# A nanobody against an actinomycete exonuclease domain-containing protein

How does a small antibody domain grip a helical surface where long, positively charged arginines and lysines lie among proline, leucine and alanine? A site on an exonuclease domain-containing protein from Actinomycetes poses this problem to a 116-residue nanobody (VHH). All structures here are predicted, and the binding outcomes are computed from them rather than measured.

Target sequence, possibly one domain of the protein: MLQPGAAVILDTETSDLFGAVIELAVIDAATGRKRLDTLVNPGPDHPIQDGAHAVHGITDADLADAPTWAQVLPRLKRATKGRTILAYNADYDATVIRADTARVGLAAGHLADDEQWGCVMLRRSDWSRSPRWQRLGGGHRALDDTRAARQVLLEMTAPAGSRLAIRR

Starting nanobody: EVKLVESGGGLVQPGGSLRLSCAASGSILSFKGMGWYRQTPGKQRDLVADIDRDGDTLYGDSVKGRFTISRDNTKNTVYLQMNSLKPEDTAVYYCYGVTESEKDYWGQGTQVTVSS

Predicted structure:
Amino acid sequence: MLQPGAAVILDTETSDLFGAVIELAVIDAATGRKRLDTLVNPGPDHPIQDGAHAVHGITDADLADAPTWAQVLPRLKRATKGRTILAYNADYDATVIRADTARVGLAAGHLADDEQWGCVMLRRSDWSRSPRWQRLGGGHRALDDTRAARQVLLEMTAPAGSRLAIRR
Amino acid sequence: EVKLVESGGGLVQPGGSLRLSCAASGSILSFKGMGWYRQTPGKQRDLVADIDRDGDTLYGDSVKGRFTISRDNTKNTVYLQMNSLKPEDTAVYYCYGVTESEKDYWGQGTQVTVSS
């Protein structure tokens, strides 16, 4: 059983595959309450590529008045401090977050600690005894994807599979 | 209404020190994070330092080891001790605070000029 405040679910949207973060959402894993939901202005060197736009629908114009990564990072660190950070594909989100943090000359702190991250996609595959990684499905905006990932996590904690399969 | 008021800016020679202060009015607000950003003309605001309610700090790489942020939670006040100042530290310094409801507050800015 998940405890309120023990874990969060995080998702990002990016300007390109492994590009700059342009949207970030964080919800409480147990309750689904929103902790962070923001667009990010990555600066002029990171225009949104057509392939990424086709996925999330975000345009460079949408980002013009959004906070920069340097402005978002302290909020992200507070939203995740002392909590397990779950993401559907945790390696991807951790990679882009760490890259943007380094790019703006800041230290990632606990976000650089692999032990703080958990991957919902890998846990789903192990739980279902499937060697294939399963697609998340659903929408392509960060908040929607955190909610979709939470539903997968809740399925894994249902009575028939009551053992919480949290892999670190 | 909440106002953030900076003080302590000015002109200083390279190698010198300044201490910035930022006081928040409104005793009913509690900031979970406070800090300092700086901006030069034509550039985005850079994070100088951030401090949360628990005292955990975050510094920009260019100021780490030279600047120290601290806060007094009972007065909603944040301080920035700036030592070993360099010409590249010349900028407008903005105080910043974020509330529990994620509302952002910014000061008007104070000029720091490091020049011979």

Residues are numbered sequentially along each chain, without an antibody numbering scheme. Each variant carries one mutation and is compared with the working design, the best one so far.

## CDR2 and the target helix

Briefly: what does D50T do to binding?

Prediction: It greatly impairs it. The binder's D50, in CDR2, rests against target P74 and forms a salt bridge with target R78. Threonine is neutral and branched, and the variant has no reliable binding position, plausibly because it cannot pair with the arginine's charge. The starting nanobody remains the working design.

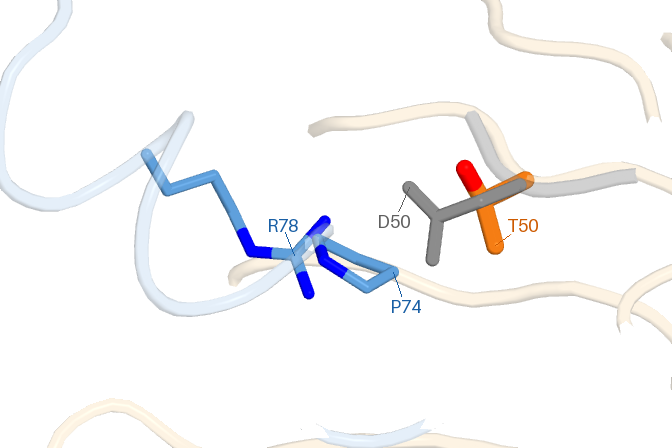
D50T is laid onto the earlier design's pose, with the old side chain gray, the new one orange and target P74 and R78 blue. Here and below, any dashes link polar atoms that lie close in one sampled model; the text counts only contacts that most of the models share.

Could L58V give the binder a tighter hold on the target?

Prediction: No, a much looser hold. L58, in the binder's CDR2, only grazes target L73, P74, K77 and A107. With valine, the complex cannot be modelled confidently. Leucine's extra reach may matter beside this largely nonpolar patch, and L58 stays.

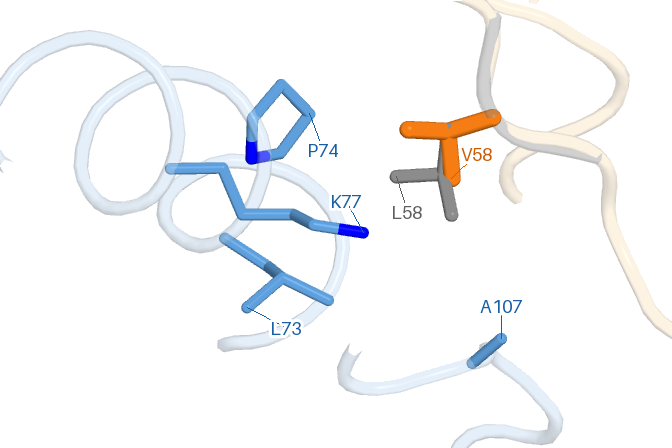
L58V is overlaid on the earlier pose beside target L73, P74, K77 and A107.

Assuming the D54W variant were built, would it beat the working design at binding the target?

Prediction: Probably not; it would fall short. The binder's D54, also in CDR2, makes a salt bridge with target K81. Tryptophan substitutes a bulky, uncharged ring system, and the binder's placement becomes uncertain. Loss of the charge pair is a likely cause, and the mutation is dropped.

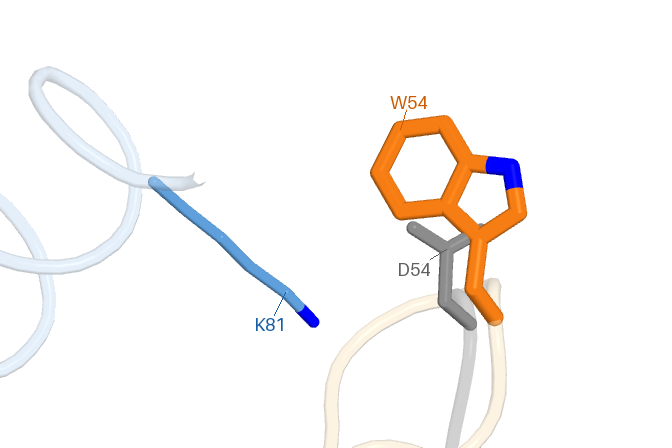
D54W is shown with target K81.

## CDR3 near target R75

Is the Y96D variant a weaker or stronger partner for the target?

Prediction: Much stronger, it appears. Y96, at the base of the binder's CDR3, brushes target R75, while the new aspartate makes no consistent target contact. Elsewhere, binder L47 settles against target P74 and binder E102 against target L36, although binder Y37 loses its hydrogen bond to the backbone of target A70.

Direct contacts at position 96 do not explain the gain. A small acidic residue may simply suit the positive surroundings better than a large aromatic one. Y96D enters the working design.

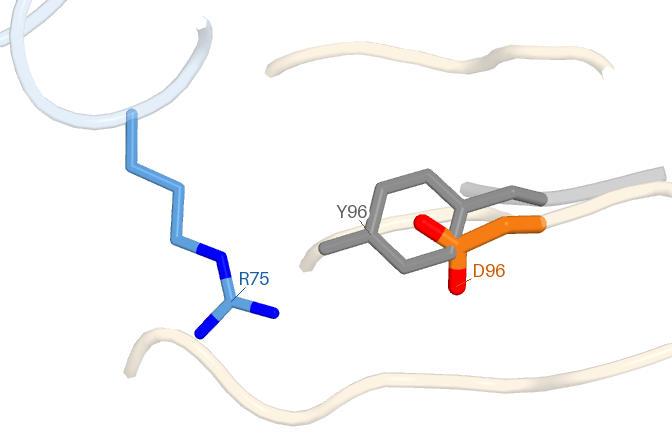
Y96D is shown with target R75.

Following V98E, how does the binder compare with the working design in its binding to the target?

Prediction: It binds better. V98, in the binder's CDR3, makes only glancing contact with target R75 and R78. Glutamate lies against R75 and forms salt bridges with both arginines, which suggests that its added length delivers a negative charge where the target can use it.

Binder Y37 also regains its hydrogen bond to target A70, binder L58 meets target A107, and binder E102 trades its contact with target L36 for a salt bridge with target R33. The working design now carries Y96D/V98E.

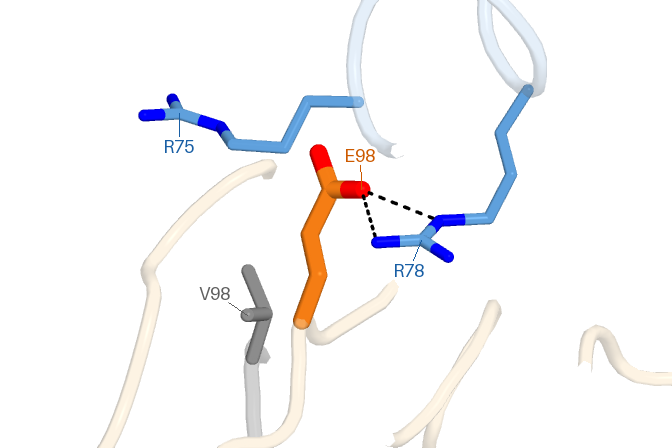
V98E is shown with target R75 and R78.

## The side chains facing target R75, R78 and K81

Briefly: how does D50M affect binding?

Prediction: It severely impairs it. Methionine could in principle cover target P74, as the binder's aspartate does, but it cannot replace the salt bridge to target R78. No dependable complex emerges, suggesting that nonpolar surface is a poor substitute here. D50 stays.

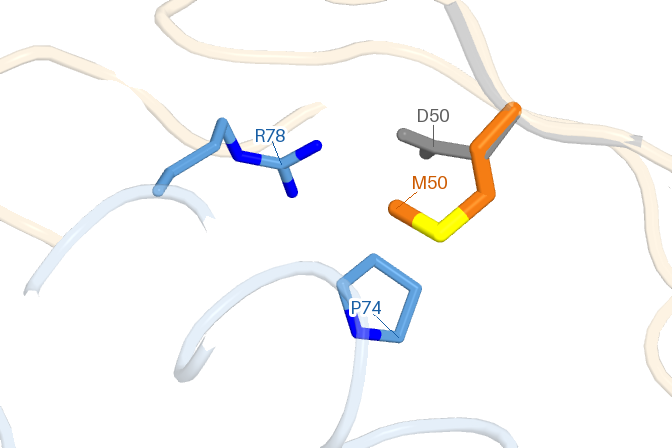
D50M is overlaid on the earlier pose beside target P74 and R78.

Could D54N tighten the binder's hold on the target?

Prediction: No, it loosens it considerably. Asparagine has nearly the shape of aspartate but no charge. The salt bridge to target K81 disappears, leaving position 54 without a steady partner, and binder L58 loses its contact with target A107. Together with D54W, this points to the charge as the useful feature, and D54 is kept.

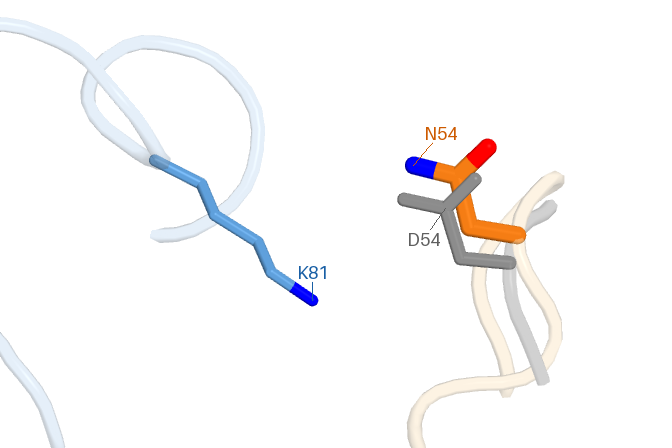
D54N is shown with target K81.

If the E98W variant were built, would it outdo the working design at binding?

Prediction: Probably not; it would fall far short. The binder gives up its glutamate's salt bridges to target R75 and R78 and can no longer be placed with confidence. Tryptophan can stack against arginine, but both it and the original valine trail glutamate, so charge pairing seems to serve better here. E98 stays.

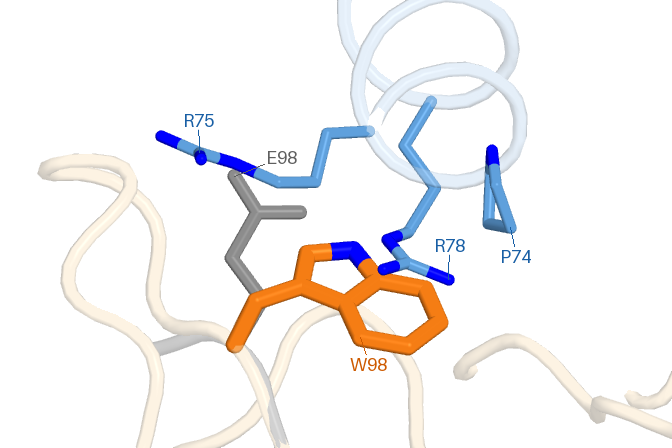
E98W is overlaid on the earlier pose beside target P74, R75 and R78.

## CDR1 and CDR2 around target R78

Is the G33F variant a weaker or stronger partner for the target?

Prediction: Far weaker, it appears. G33, in the binder's CDR1, lies just within reach of target R78. Phenylalanine adds a large ring where there is only a hydrogen, and the variant finds no convincing binding position. Crowding is one possible reason, and the mutation is discarded.

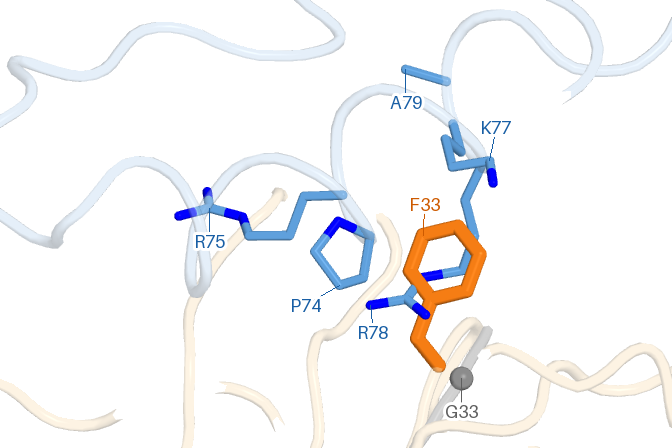
G33F is overlaid on the earlier pose beside target P74, R75, K77, R78 and A79.

After G33S, how does binding compare with that of the working design?

Prediction: It is much worse. Serine is small and polar, yet putting it in place of the glycine that skims target R78 also leaves the complex uncertain. The position may have no room for a side chain, or may need a backbone shape that glycine adopts more easily. G33 is retained.

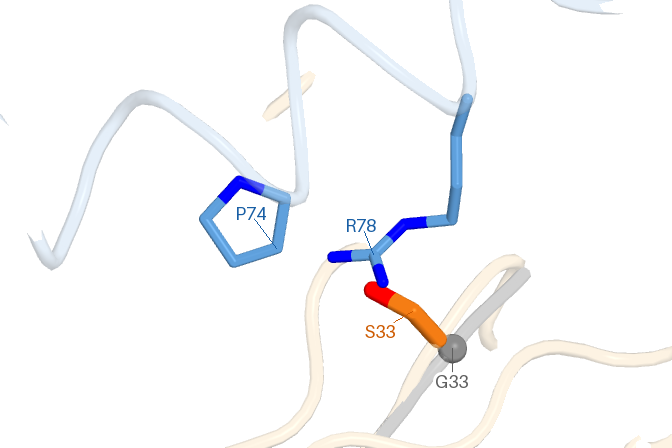
G33S is overlaid on the earlier pose beside target P74 and R78.

In brief, what does D50N mean for binding?

Prediction: It impairs it sharply. The binder's new asparagine still sits against target P74 and still reaches target R78, but through a hydrogen bond instead of a salt bridge. Because shape and packing are largely preserved, the comparison suggests that the negative charge itself matters. The working design keeps D50.

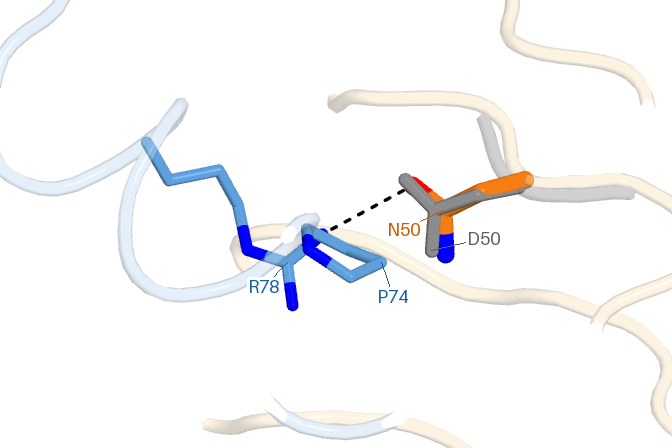
D50N is shown with target P74 and R78.

## CDR2 beside target P74 and A107

Could L58W give the binder a firmer grip on the target?

Prediction: No, a far looser one. In the working design, binder L58 nestles against target A107. Tryptophan is also hydrophobic but much larger and more rigid, and it yields no trustworthy arrangement of the two proteins. It may be too big for this patch, and L58 stays.

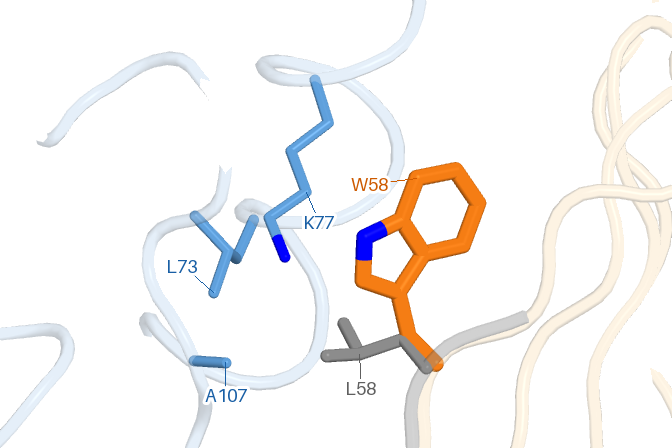
L58W is shown with target L73, K77 and A107.

Assuming the L58F variant were made, would it bind better than the working design?

Prediction: Probably not; it would fall short. Phenylalanine lies against target P74 and K77 in place of leucine's contact with target A107, and binder E102 loses its salt bridge to target R33. The ring seems to be accommodated at a cost elsewhere in the interface. The setback is milder than with tryptophan, but leucine is kept.

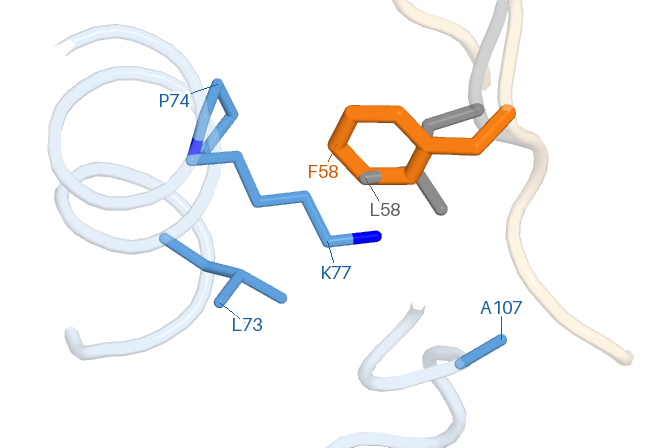
L58F is shown with target L73, P74, K77 and A107.

Does D50E make the binder a weaker or stronger partner?

Prediction: Much weaker, it appears. Glutamate keeps the charge with which the binder's aspartate engages target R78, next to target P74, and adds just one methylene group. Even so, no reliable complex results. Position 50 apparently needs aspartate's short reach as well as its charge, and it remains unchanged.

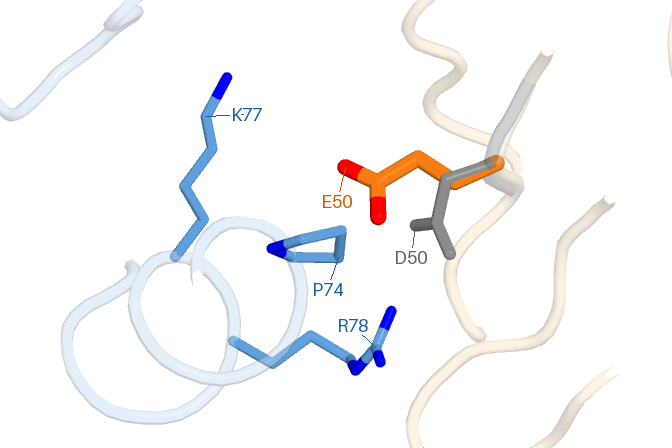
D50E is overlaid on the earlier pose beside target P74, K77 and R78.

Following L58A, how does the binder measure up to the working design?

Prediction: It binds far worse. Alanine gives up leucine's contact with target A107 and finds no lasting replacement, while binder Y37 loses its hydrogen bond to the backbone of target A70. With smaller and larger substitutes all faring worse, leucine's intermediate size looks like the best fit, and it stays.

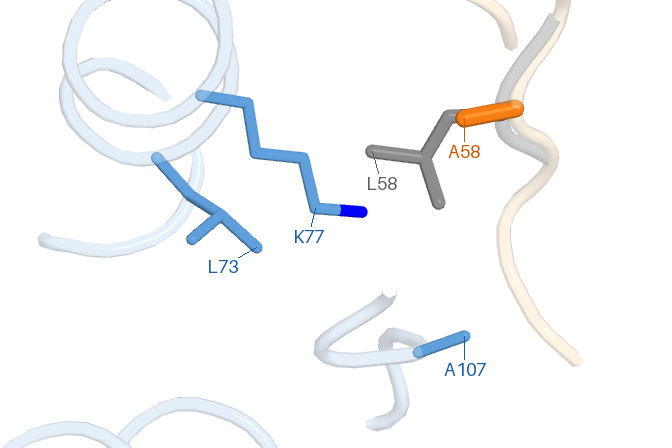
L58A is shown with target L73, K77 and A107.

## CDR1 near target R35 and R78

Briefly: what is the effect of G33L on binding?

Prediction: It greatly impairs it. A branched, nonpolar side chain replaces the binder's glycine at the edge of target R78, and the binding position becomes uncertain. As with phenylalanine and serine, limited space or a backbone requirement could be responsible. The mutation is not carried forward.

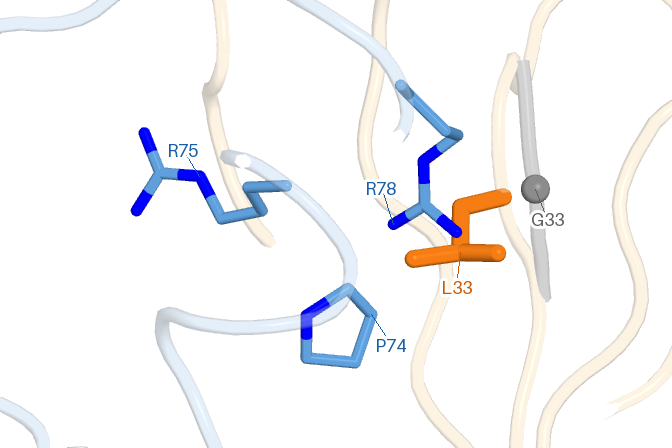
G33L is overlaid on the earlier pose beside target P74, R75 and R78.

Could K32Y give the binder a tighter hold?

Prediction: No, a much looser hold. K32, in the binder's CDR1, leans on target R78 and sits close to the like charge of target R35. Tyrosine would remove that repulsion, yet the variant cannot be confidently positioned. Lysine's flexible chain may fit along R78 in a way that a ring cannot, though the contacts leave the cause open. K32 stays.

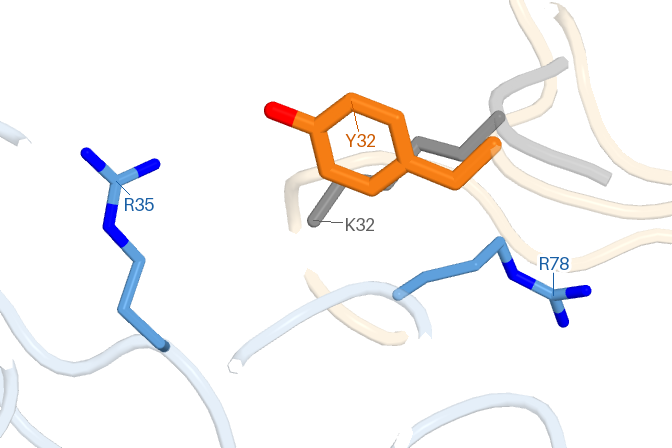
K32Y is overlaid on the earlier pose beside target R35 and R78.

Were the G33Y variant built, would it beat the working design at binding the target?

Prediction: Probably not; it would fall far short. Glycine's faint contact with target R78 gives way to a complex with no well-defined arrangement. Tyrosine's hydroxyl evidently does not rescue an aromatic ring here, again consistent with a need for glycine's size or flexibility. The working design is unchanged.

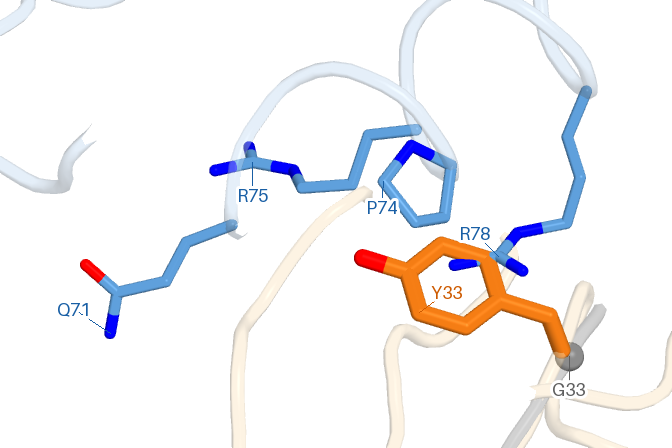
G33Y is overlaid on the earlier pose beside target Q71, P74, R75 and R78.

## The whole interface

The best design overall is Y96D/V98E. It is predicted to bind far better than the starting nanobody, and its interface is modelled with confidence.

Final sequence: EVKLVESGGGLVQPGGSLRLSCAASGSILSFKGMGWYRQTPGKQRDLVADIDRDGDTLYGDSVKGRFTISRDNTKNTVYLQMNSLKPEDTAVYYCDGETESEKDYWGQGTQVTVSS

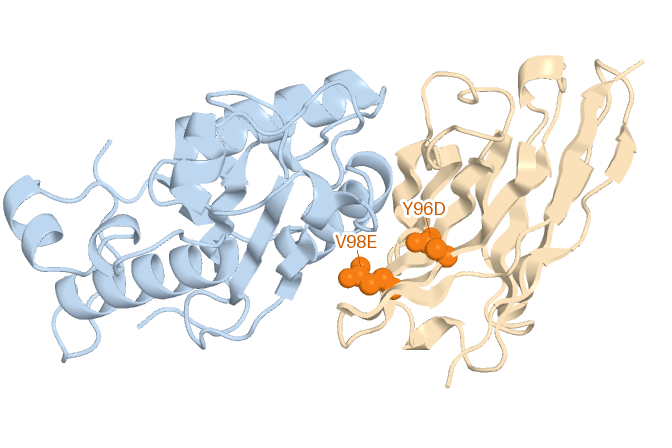
The whole final complex shows the target in pale blue and the binder in pale orange, with the Y96D/V98E side chains as orange spheres.

The predictions favor an acidic binder surface matched closely to the target's basic residues. In CDR2, that means aspartate at position 50 for target R78 and at position 54 for target K81, which the untested binder residues D52 and D56 also engage. In CDR3, it means glutamate at 98 for target R75 and R78, and aspartate over tyrosine at 96, despite the lack of a steady contact. Binder E102, also untested, pairs with target R33.

The binder's framework supplies further modelled contacts, none probed by mutation: Y37 and W106 meet target Q71, Q44 meets target T68, L47 meets target L106, and D61 forms a backbone hydrogen bond with target G105.

Around the charge pairs, the predictions favor glycine at binder position 33, lysine over tyrosine at 32, and a medium-sized hydrophobic leucine at 58. They argue against neutralizing the acids at 50, 54 or 98, lengthening the one at 50, shrinking or enlarging the side chain at 58, and adding even a small side chain at 33.